# Side-chain changes in a minibinder for a Streptomyces excisionase-family protein

The binder covers a surface of helices and loops on the target, an excisionase-family DNA-binding domain protein from Streptomyces. Hydrophobic side chains share this surface with several arginines. The 79-residue minibinder meets it mainly through its first two helices.

Target sequence: MPARLLSIPAVAAALDVDRRTVYRFIAAGDLPVVDLRTGPGRSRVRVPAAGLDEFISRRAVVPPTVRR

Starting binder sequence: SDIADELFQLIFAHYGPRAAEILEDLADEAVRNPRATSDEIIEAVFRRHGLSERLIREALRLERESGEDLAATLRAEAR

Modelled complex:
């Protein structure tokens, strides 16, 4: 299965947050990035989908267990 | 296609993940100074972070060539 990569605007949309929130996650090191640059003057920063999935998993709130 | 993302990619190429902090500061500056132009915001923030004058000129050129208004974009996203 090929790795899937997301642009920063796509990550913002997927998480339903504004772009500033995604920048904060990247700056904090909470979201991994890769750079697909082909030259020295401009980056092509993407977020691996697996990294985004792991990020979401770390932040999941587990519902309480129903007692019998 | 997205001027804020294009600017992020430009800054990232030179300063890596620090680009995220600079973009955050651009958004904060745009909100703090609602009458400032995109050029004034870029210059103020880039100089505050010690970015080169060459990079400032590249950012201004990129914004001009895009035909988009960076300040308006950042203000619209800051809710």
């Amino acid at each position: 299965m090929p790795a899937r990569l997301l642009s920063i605007p796509a990550v913002a949309a997927a998480l339903d947050v504004d772009r500033r929130t995604v920048y904060r996650f990247i700056a904090a090191g909470d979201l991994p990035v890769v750079d697909l640059r082909t030259g020295p003057g401009r980056s092509r920063v993407r977020v691996p989908a697996a990294g985004l999935d792991e990020f979401i998993s770390r932040r999941a709130v587990v519902p309480p267990t129903v007692r019998r | 296609s997205d001027i804020a993302d294009e600017l992020f990619q430009l800054i990232f190429a030179h300063y890596g993940p620090r680009a995220a902090e600079i973009l955050e500061d651009l958004a904060d500056e745009a909100v703090r100074n609602p009458r400032a132009t995109s050029d004034e915001i870029i210059e103020a923030v880039f100089r505050r972070h010690g970015l080169s004058e060459r990079l400032i000129r590249e950012a201004l050129r990129l914004e001009r060539e895009s035909g988009e208004d960076l300040a308006a974009t950042l203000r619209a996203e800051a809710r």

All structures here are computed, and the effects on binding are estimates that no experiment has tested. Each round alters the best design so far and is compared with it.

## Round 1: Gln9→Asn/Phe12→Asp/Glu77→His

With Gln9→Asn/Phe12→Asp/Glu77→His, predicted binding is much weaker. In the starting binder, Gln9 hydrogen-bonds to the target backbone from Ser43 to Val45, Phe12 rests against target Val33 and Val45, and Glu77 pairs with target Arg19. The variant cannot be placed reliably. A shorter amide and a charge facing valines are both plausible causes.

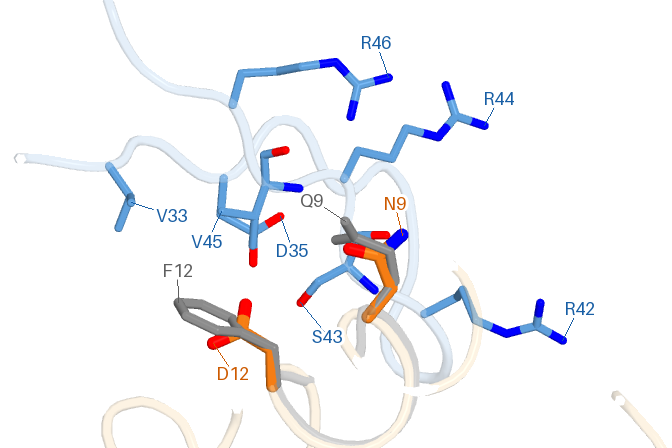
Gln9→Asn/Phe12→Asp laid onto the earlier pose near target Val33, Asp35 and Arg42 to Arg46, with old side chains gray, new ones orange and target residues blue. Dashes in these pictures mark polar contacts in a single prediction; the text follows the consensus of the predictions, so the two can differ.

## Round 2: Gln9→Asp/Ala13→Arg/Arg64→Ala

Gln9→Asp/Ala13→Arg/Arg64→Ala is predicted to destabilize the complex. On binder helix 1, Asp9 keeps the hydrogen bond to target Val45 but loses those to Ser43 and Arg44, while Arg13 brings its positive charge close to target Arg37. Either could be costly. Binder position 64 makes no lasting contact before or after.

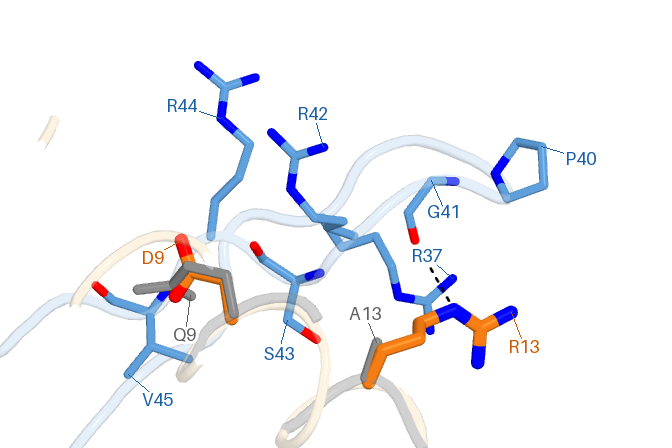
Ala13→Arg/Gln9→Asp beside target Arg37 and the loop from Pro40 to Val45.

## Round 3: Ala4→Thr/Gln9→Tyr/Glu77→Asp

After Ala4→Thr/Gln9→Tyr/Glu77→Asp, the modelled interaction gets weaker. The binder shifts, and its Thr4 hydrogen-bonds to target Arg19 and Tyr23. However, Tyr9 touches target Asp35 and Val45 without glutamine's backbone bonds, and the shorter Asp77 loses the salt bridge to target Arg19. These losses seem to outweigh the gains.

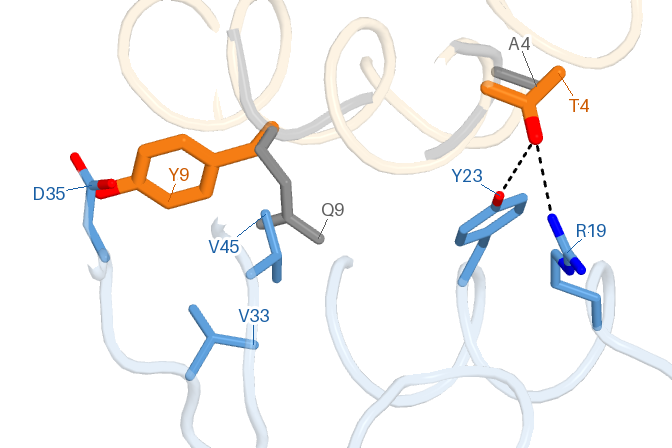
Gln9→Tyr/Ala4→Thr near target Arg19, Tyr23, Asp35 and Val45, with the old binder laid onto the new pose.

## Round 4: Glu24→Tyr

Glu24→Tyr makes predicted binding much stronger, and the change is carried forward. The glutamate, on binder helix 2, forms salt bridges with target Arg20 and Arg24. Tyrosine lies against both and hydrogen-bonds to Arg24, while binder Ala20 gains contact with target Ile26. Arginine offers a flat guanidinium group and a hydrocarbon stem as well as a charge, so a ring may suit this site better than an acid does.

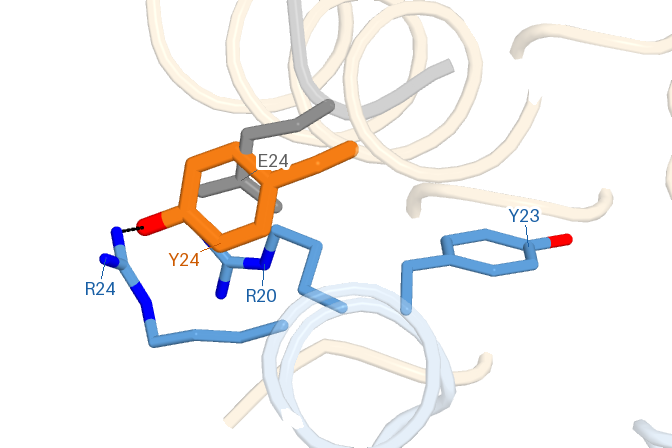
Glu24→Tyr with target Arg20, Tyr23 and Arg24.

## Round 5: Ala13→Arg

On its own, Ala13→Arg is predicted to destabilize the complex greatly. The small alanine fits against target Gly41 and Arg42. Arginine adds a hydrogen bond to the Gly41 backbone but also presses against target Arg37, where repulsion between like charges probably costs more than the bond returns.

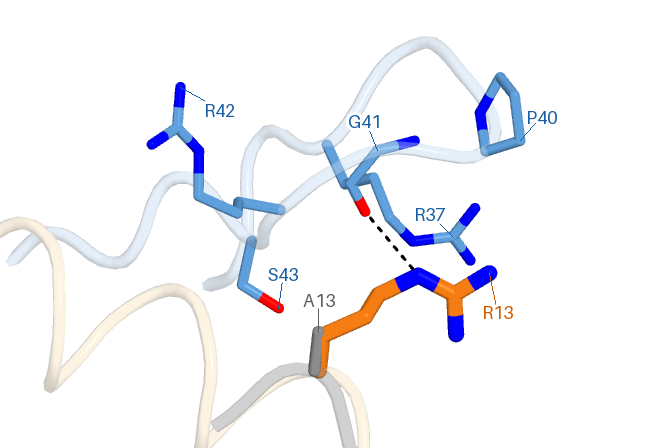
Ala13→Arg with target Arg37 and Pro40 to Ser43.

## Round 6: Gln9→Asp/Ala13→Arg/Arg79→Gln

With Gln9→Asp/Ala13→Arg/Arg79→Gln, the modelled interaction gets far weaker. Binder Asp9 again lacks the bonds to target Ser43 and Arg44, and Arg13 again meets target Arg37. At the binder's C-terminus, Gln79 gives up a salt bridge and a hydrogen bond to target Asp16. Round 5 suggests that Arg13 could account for much of the drop.

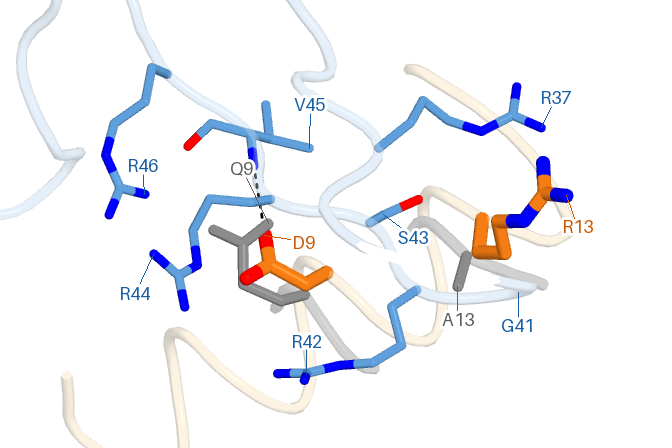
Gln9→Asp/Ala13→Arg beside target Arg37 and Gly41 to Arg46.

## Round 7: Phe12→Ile

Phe12→Ile leaves predicted binding much weaker. The phenyl ring spans target Asp35, Ser43 and Val45, whereas isoleucine reaches only Val45. Nearby, binder Gln9 loses its hydrogen bonds to target Ser43 and Arg44. Hydrophobicity alone appears insufficient here, and the broad ring may help seat helix 1 against the target loop.

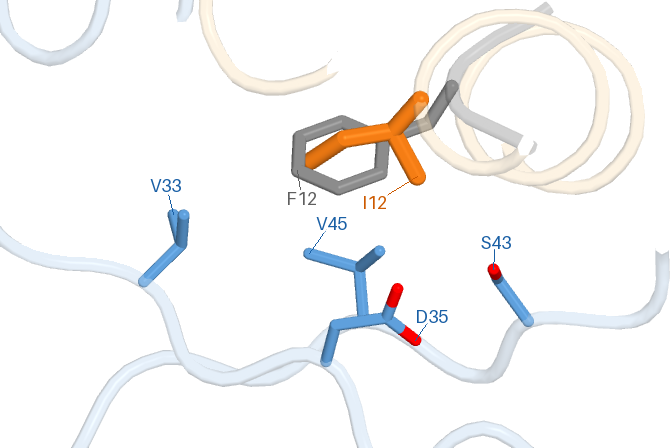
Phe12→Ile among target Val33, Asp35, Ser43 and Val45.

## Round 8: Phe8→Val

Phe8→Val is predicted to destabilize the complex severely. From binder helix 1, Phe8 nestles among target Ile8, Tyr23 and Val45, linking the target's helices and loop. With valine, no dependable arrangement emerges. Its short, branched side chain is probably unable to fill that hydrophobic space.

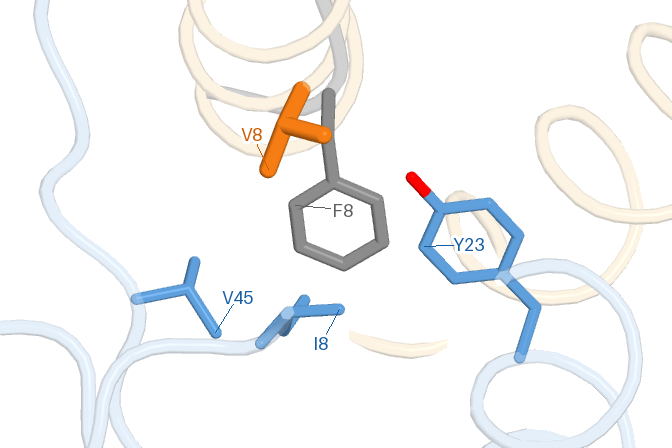
Phe8→Val with target Ile8, Tyr23 and Val45.

## Round 9: Ala4→Ile/Leu23→Met/Ala78→Tyr

For Ala4→Ile/Leu23→Met/Ala78→Tyr, predicted binding is weaker. Binder Ile4 adds contact with target Tyr23, and Met23 stays against that same ring. Tyr78 settles onto target Asp18 and Arg20, which alanine only grazes, and hydrogen-bonds to the Arg20 backbone. Although binder Leu62 leaves target Arg42, the contacts are mostly gains and do not explain the result.

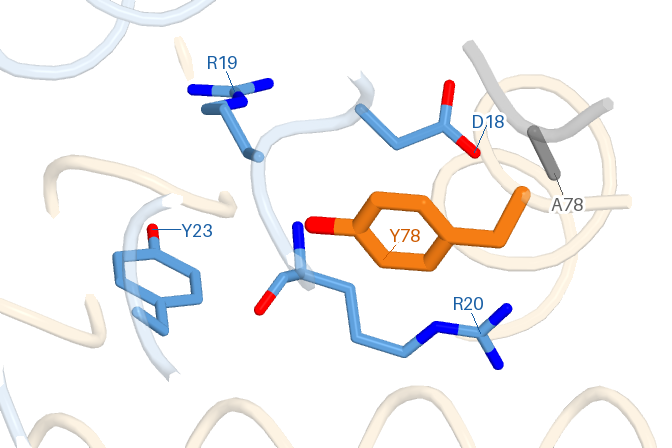
Ala78→Tyr near target Asp18, Arg19, Arg20 and Tyr23.

## Round 10: Gln9→Tyr/Phe12→Tyr/Ala13→Tyr

Gln9→Tyr/Phe12→Tyr/Ala13→Tyr makes the modelled interaction much weaker. The original residues all fit closely along the target loop around Ser43, and the variant's placement is uncertain. Three tyrosines may crowd this face of helix 1 while removing the bonds made by glutamine's amide.

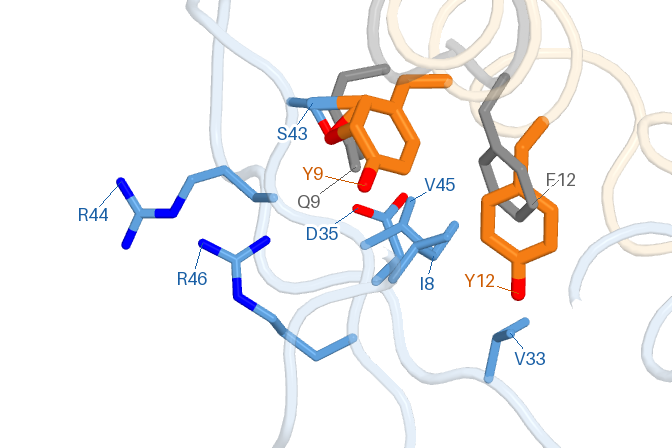
Gln9→Tyr/Phe12→Tyr with target Ile8, Val33, Asp35 and Ser43 to Arg46.

## Round 11: Asp2→Trp/Ala13→Asp/Leu23→Tyr

With Asp2→Trp/Ala13→Asp/Leu23→Tyr, predicted binding is far weaker. No trustworthy pose results, so only the old contacts offer clues. Trp2 cannot reproduce aspartate's salt bridge to target Arg19, Asp13 adds bulk and charge where alanine meets target Gly41 and Arg42, and the binder's new tyrosine may fit poorly against target Tyr23.

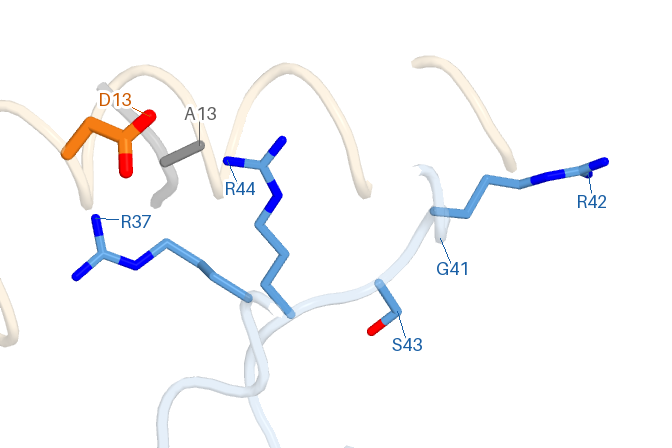
Ala13→Asp beside target Arg37 and Gly41 to Arg44.

## Round 12: Tyr24→Trp

The modelled interaction, after Tyr24→Trp, gets weaker. Tryptophan still covers target Arg20 and Arg24, but the hydrogen bond to Arg24 disappears, as does a salt bridge from binder Asp28 to target Arg20. Tyrosine's advantage may therefore lie in combining a ring of suitable size with a hydroxyl.

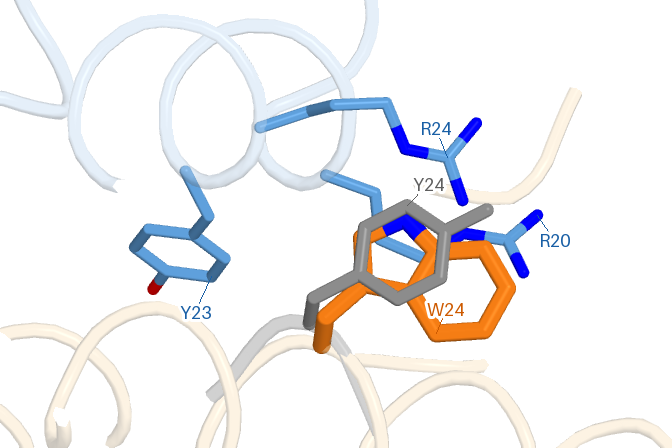
Tyr24→Trp with target Arg20, Tyr23 and Arg24.

## Round 13: Leu74→Arg

Leu74→Arg is predicted to destabilize the complex sharply. The leucine, on binder helix 5, only brushes target Arg19. Arginine lies against target Arg20, and binder Ala4, Phe12 and Ala13 lose some of their contacts. Charge repulsion at the rim plausibly disturbs the wider interface.

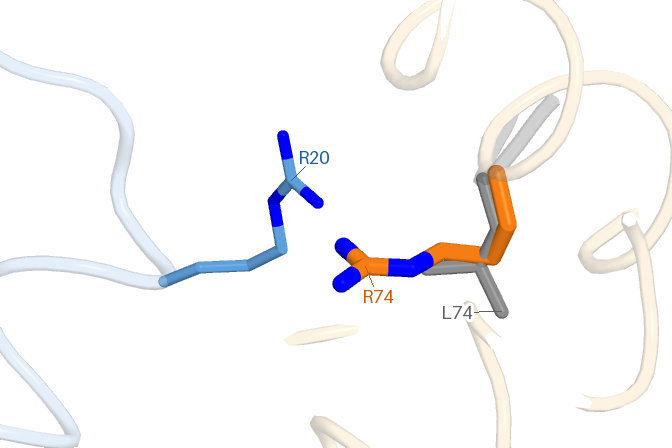
Leu74→Arg beside target Arg20, with the old binder laid onto the new pose.

## Round 14: Leu23→Met

With Leu23→Met alone, predicted binding is stronger, and Met23 joins Tyr24 in the best design so far. Leucine and methionine both touch target Tyr23 from helix 2, so the contacts do not explain the gain, though the flexible, sulfur-containing chain may fit the ring better. The companion changes in round 9 apparently mask this benefit.

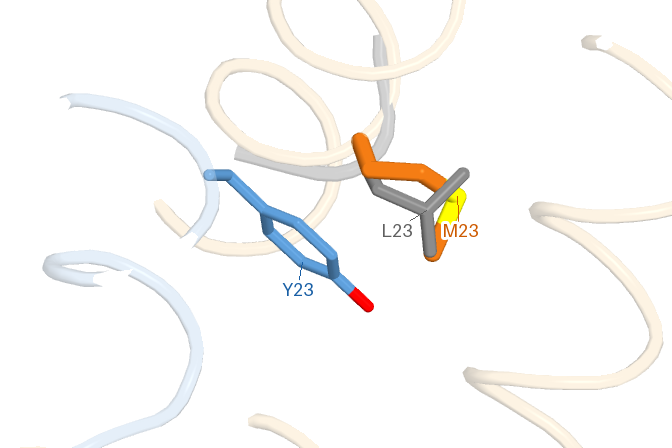
Binder Leu23→Met against target Tyr23.

## Round 15: Phe12→Trp

Phe12→Trp makes the modelled interaction weaker. The indole keeps contact with target Ser43 and Val45 and trades Asp35 for Ile26. On binder helix 2, Pro17 now touches target Ala27, but Ala20 loses target Ile26 and Ala27, and Tyr24 loses its hydrogen bond to target Arg24. The larger ring may be accommodated at that helix's expense.

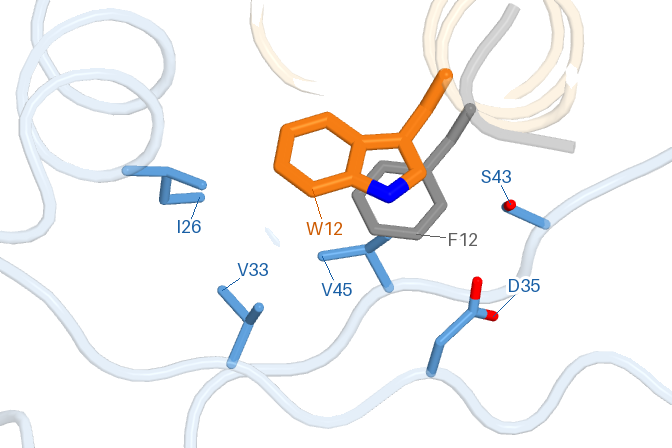
Phe12→Trp among target Ile26, Val33, Asp35, Ser43 and Val45.

## Round 16: Phe12→Trp/Pro17→Arg/Glu77→Asn

Phe12→Trp/Pro17→Arg/Glu77→Asn is predicted to stabilize the complex, and all three changes are kept. Binder Trp12 reaches target Ile26, Val33, Ser43 and Val45. Where proline has no lasting contact, Arg17 hydrogen-bonds to the backbone of target Ile26 and leans on Ala27. Asn77 replaces the salt bridge to target Arg19 with a hydrogen bond.

The helix 2 contacts lost in round 15 survive here. Tryptophan's effect may depend on its partners, but no single change can be credited.

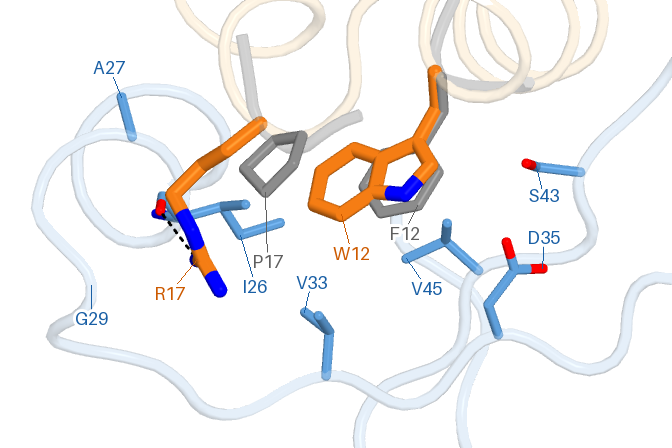
Phe12→Trp/Pro17→Arg near target Ile26, Ala27, Val33, Ser43 and Val45.

## Round 17: Phe8→Lys/Gln9→Thr/Asn77→Glu

After Phe8→Lys/Gln9→Thr/Asn77→Glu, predicted binding is much weaker. The binder has no well-defined position on the target. Lys8 would put a charge in the hydrophobic space among target Ile8, Tyr23 and Val45, and Thr9 is probably too short to copy glutamine's bonds. Glu77, present in earlier well-placed designs, is a less likely cause.

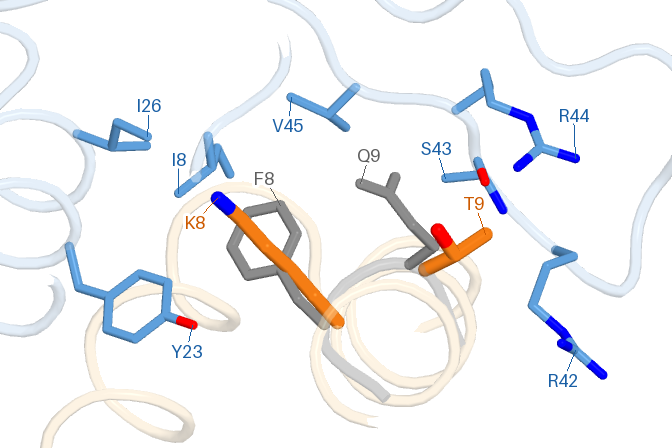
Gln9→Thr/Phe8→Lys laid onto the earlier pose, with target Ile8, Tyr23, Ile26 and Arg42 to Val45.

## Round 18: Trp12→Phe/Tyr24→Glu/Asn77→Glu

Trp12→Phe/Tyr24→Glu/Asn77→Glu restores three starting residues, and the modelled interaction gets weaker. Binder Glu24 and Glu77 form salt bridges with target Arg24 and Arg19, respectively. However, Phe12 misses target Ile26 and Val33, and Glu24 no longer covers target Arg20. The added charge pairs seem not to repay the lost aromatic contact.

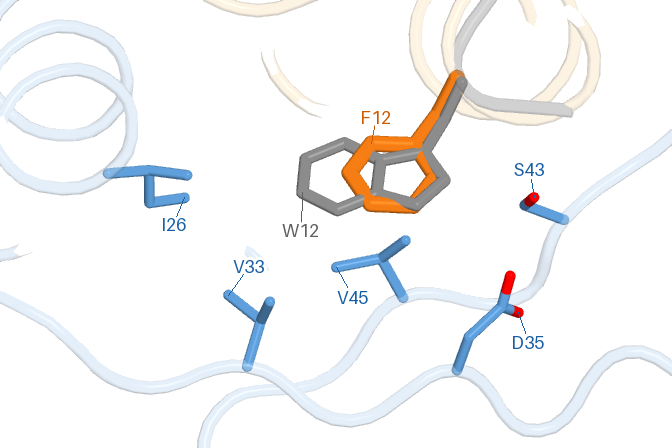
Trp12→Phe among target Ile26, Val33, Asp35, Ser43 and Val45.

## Round 19: Arg79→Gln

Arg79→Gln leaves predicted binding essentially unchanged and is not kept. In this design the terminal arginine only skims target Asp18, and glutamine finds no regular partner, so there is probably little to lose. Elsewhere, binder Leu10 gains contact with target Arg42.

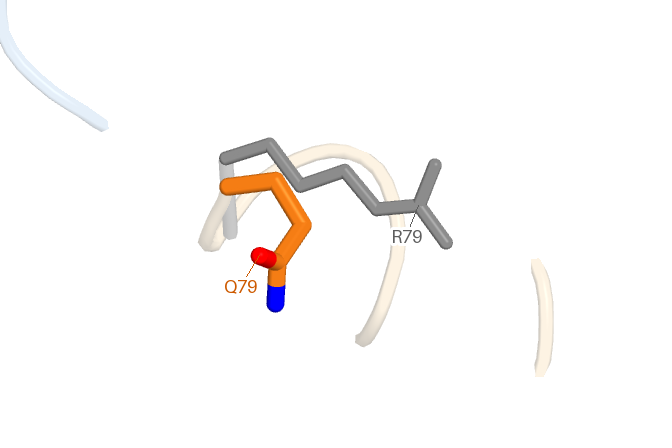
Arg79→Gln, with no target residue near enough to be drawn.

## The resulting design

The best design overall comes from round 16 and carries Phe12→Trp/Pro17→Arg/Leu23→Met/Glu24→Tyr/Glu77→Asn. Its predicted binding is much stronger than that of the starting design, and its interface is modelled with confidence.

Final binder sequence: SDIADELFQLIWAHYGRRAAEIMYDLADEAVRNPRATSDEIIEAVFRRHGLSERLIREALRLERESGEDLAATLRANAR

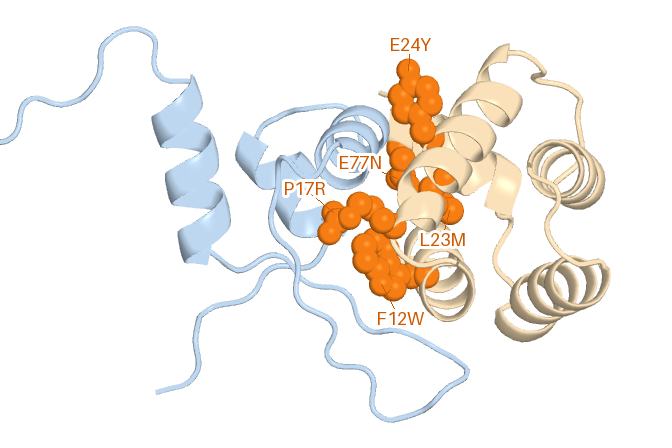
The whole final complex, with the target pale blue, the binder pale orange and side chains that differ from the start as orange spheres.

## What this target wants from a binder

On binder helix 1, the predictions favor large aromatic side chains at positions 8 and 12. Phe8 sits among target Ile8, Tyr23 and Val45. Position 12 takes phenylalanine, or tryptophan when accompanied by Arg17 and Asn77. Smaller aliphatic replacements fare badly at both sites. Alanine suits position 13, close to the target loop. Gln9 appears well matched to that loop's backbone, although it is never changed alone.

On helix 2, the predictions favor methionine at position 23 against target Tyr23 and, most clearly, tyrosine at position 24 across target Arg20 and Arg24. Around the edge, binder Asp2 and Asn77 engage target Arg19, and binder Asp28 pairs with target Arg20.

The models argue against arginine at binder positions 13 and 74, where it meets target arginines, yet accept it at 17, where it finds backbone. They also caution against assuming that every target arginine needs an acid, or that more bulk and more contacts will strengthen predicted binding.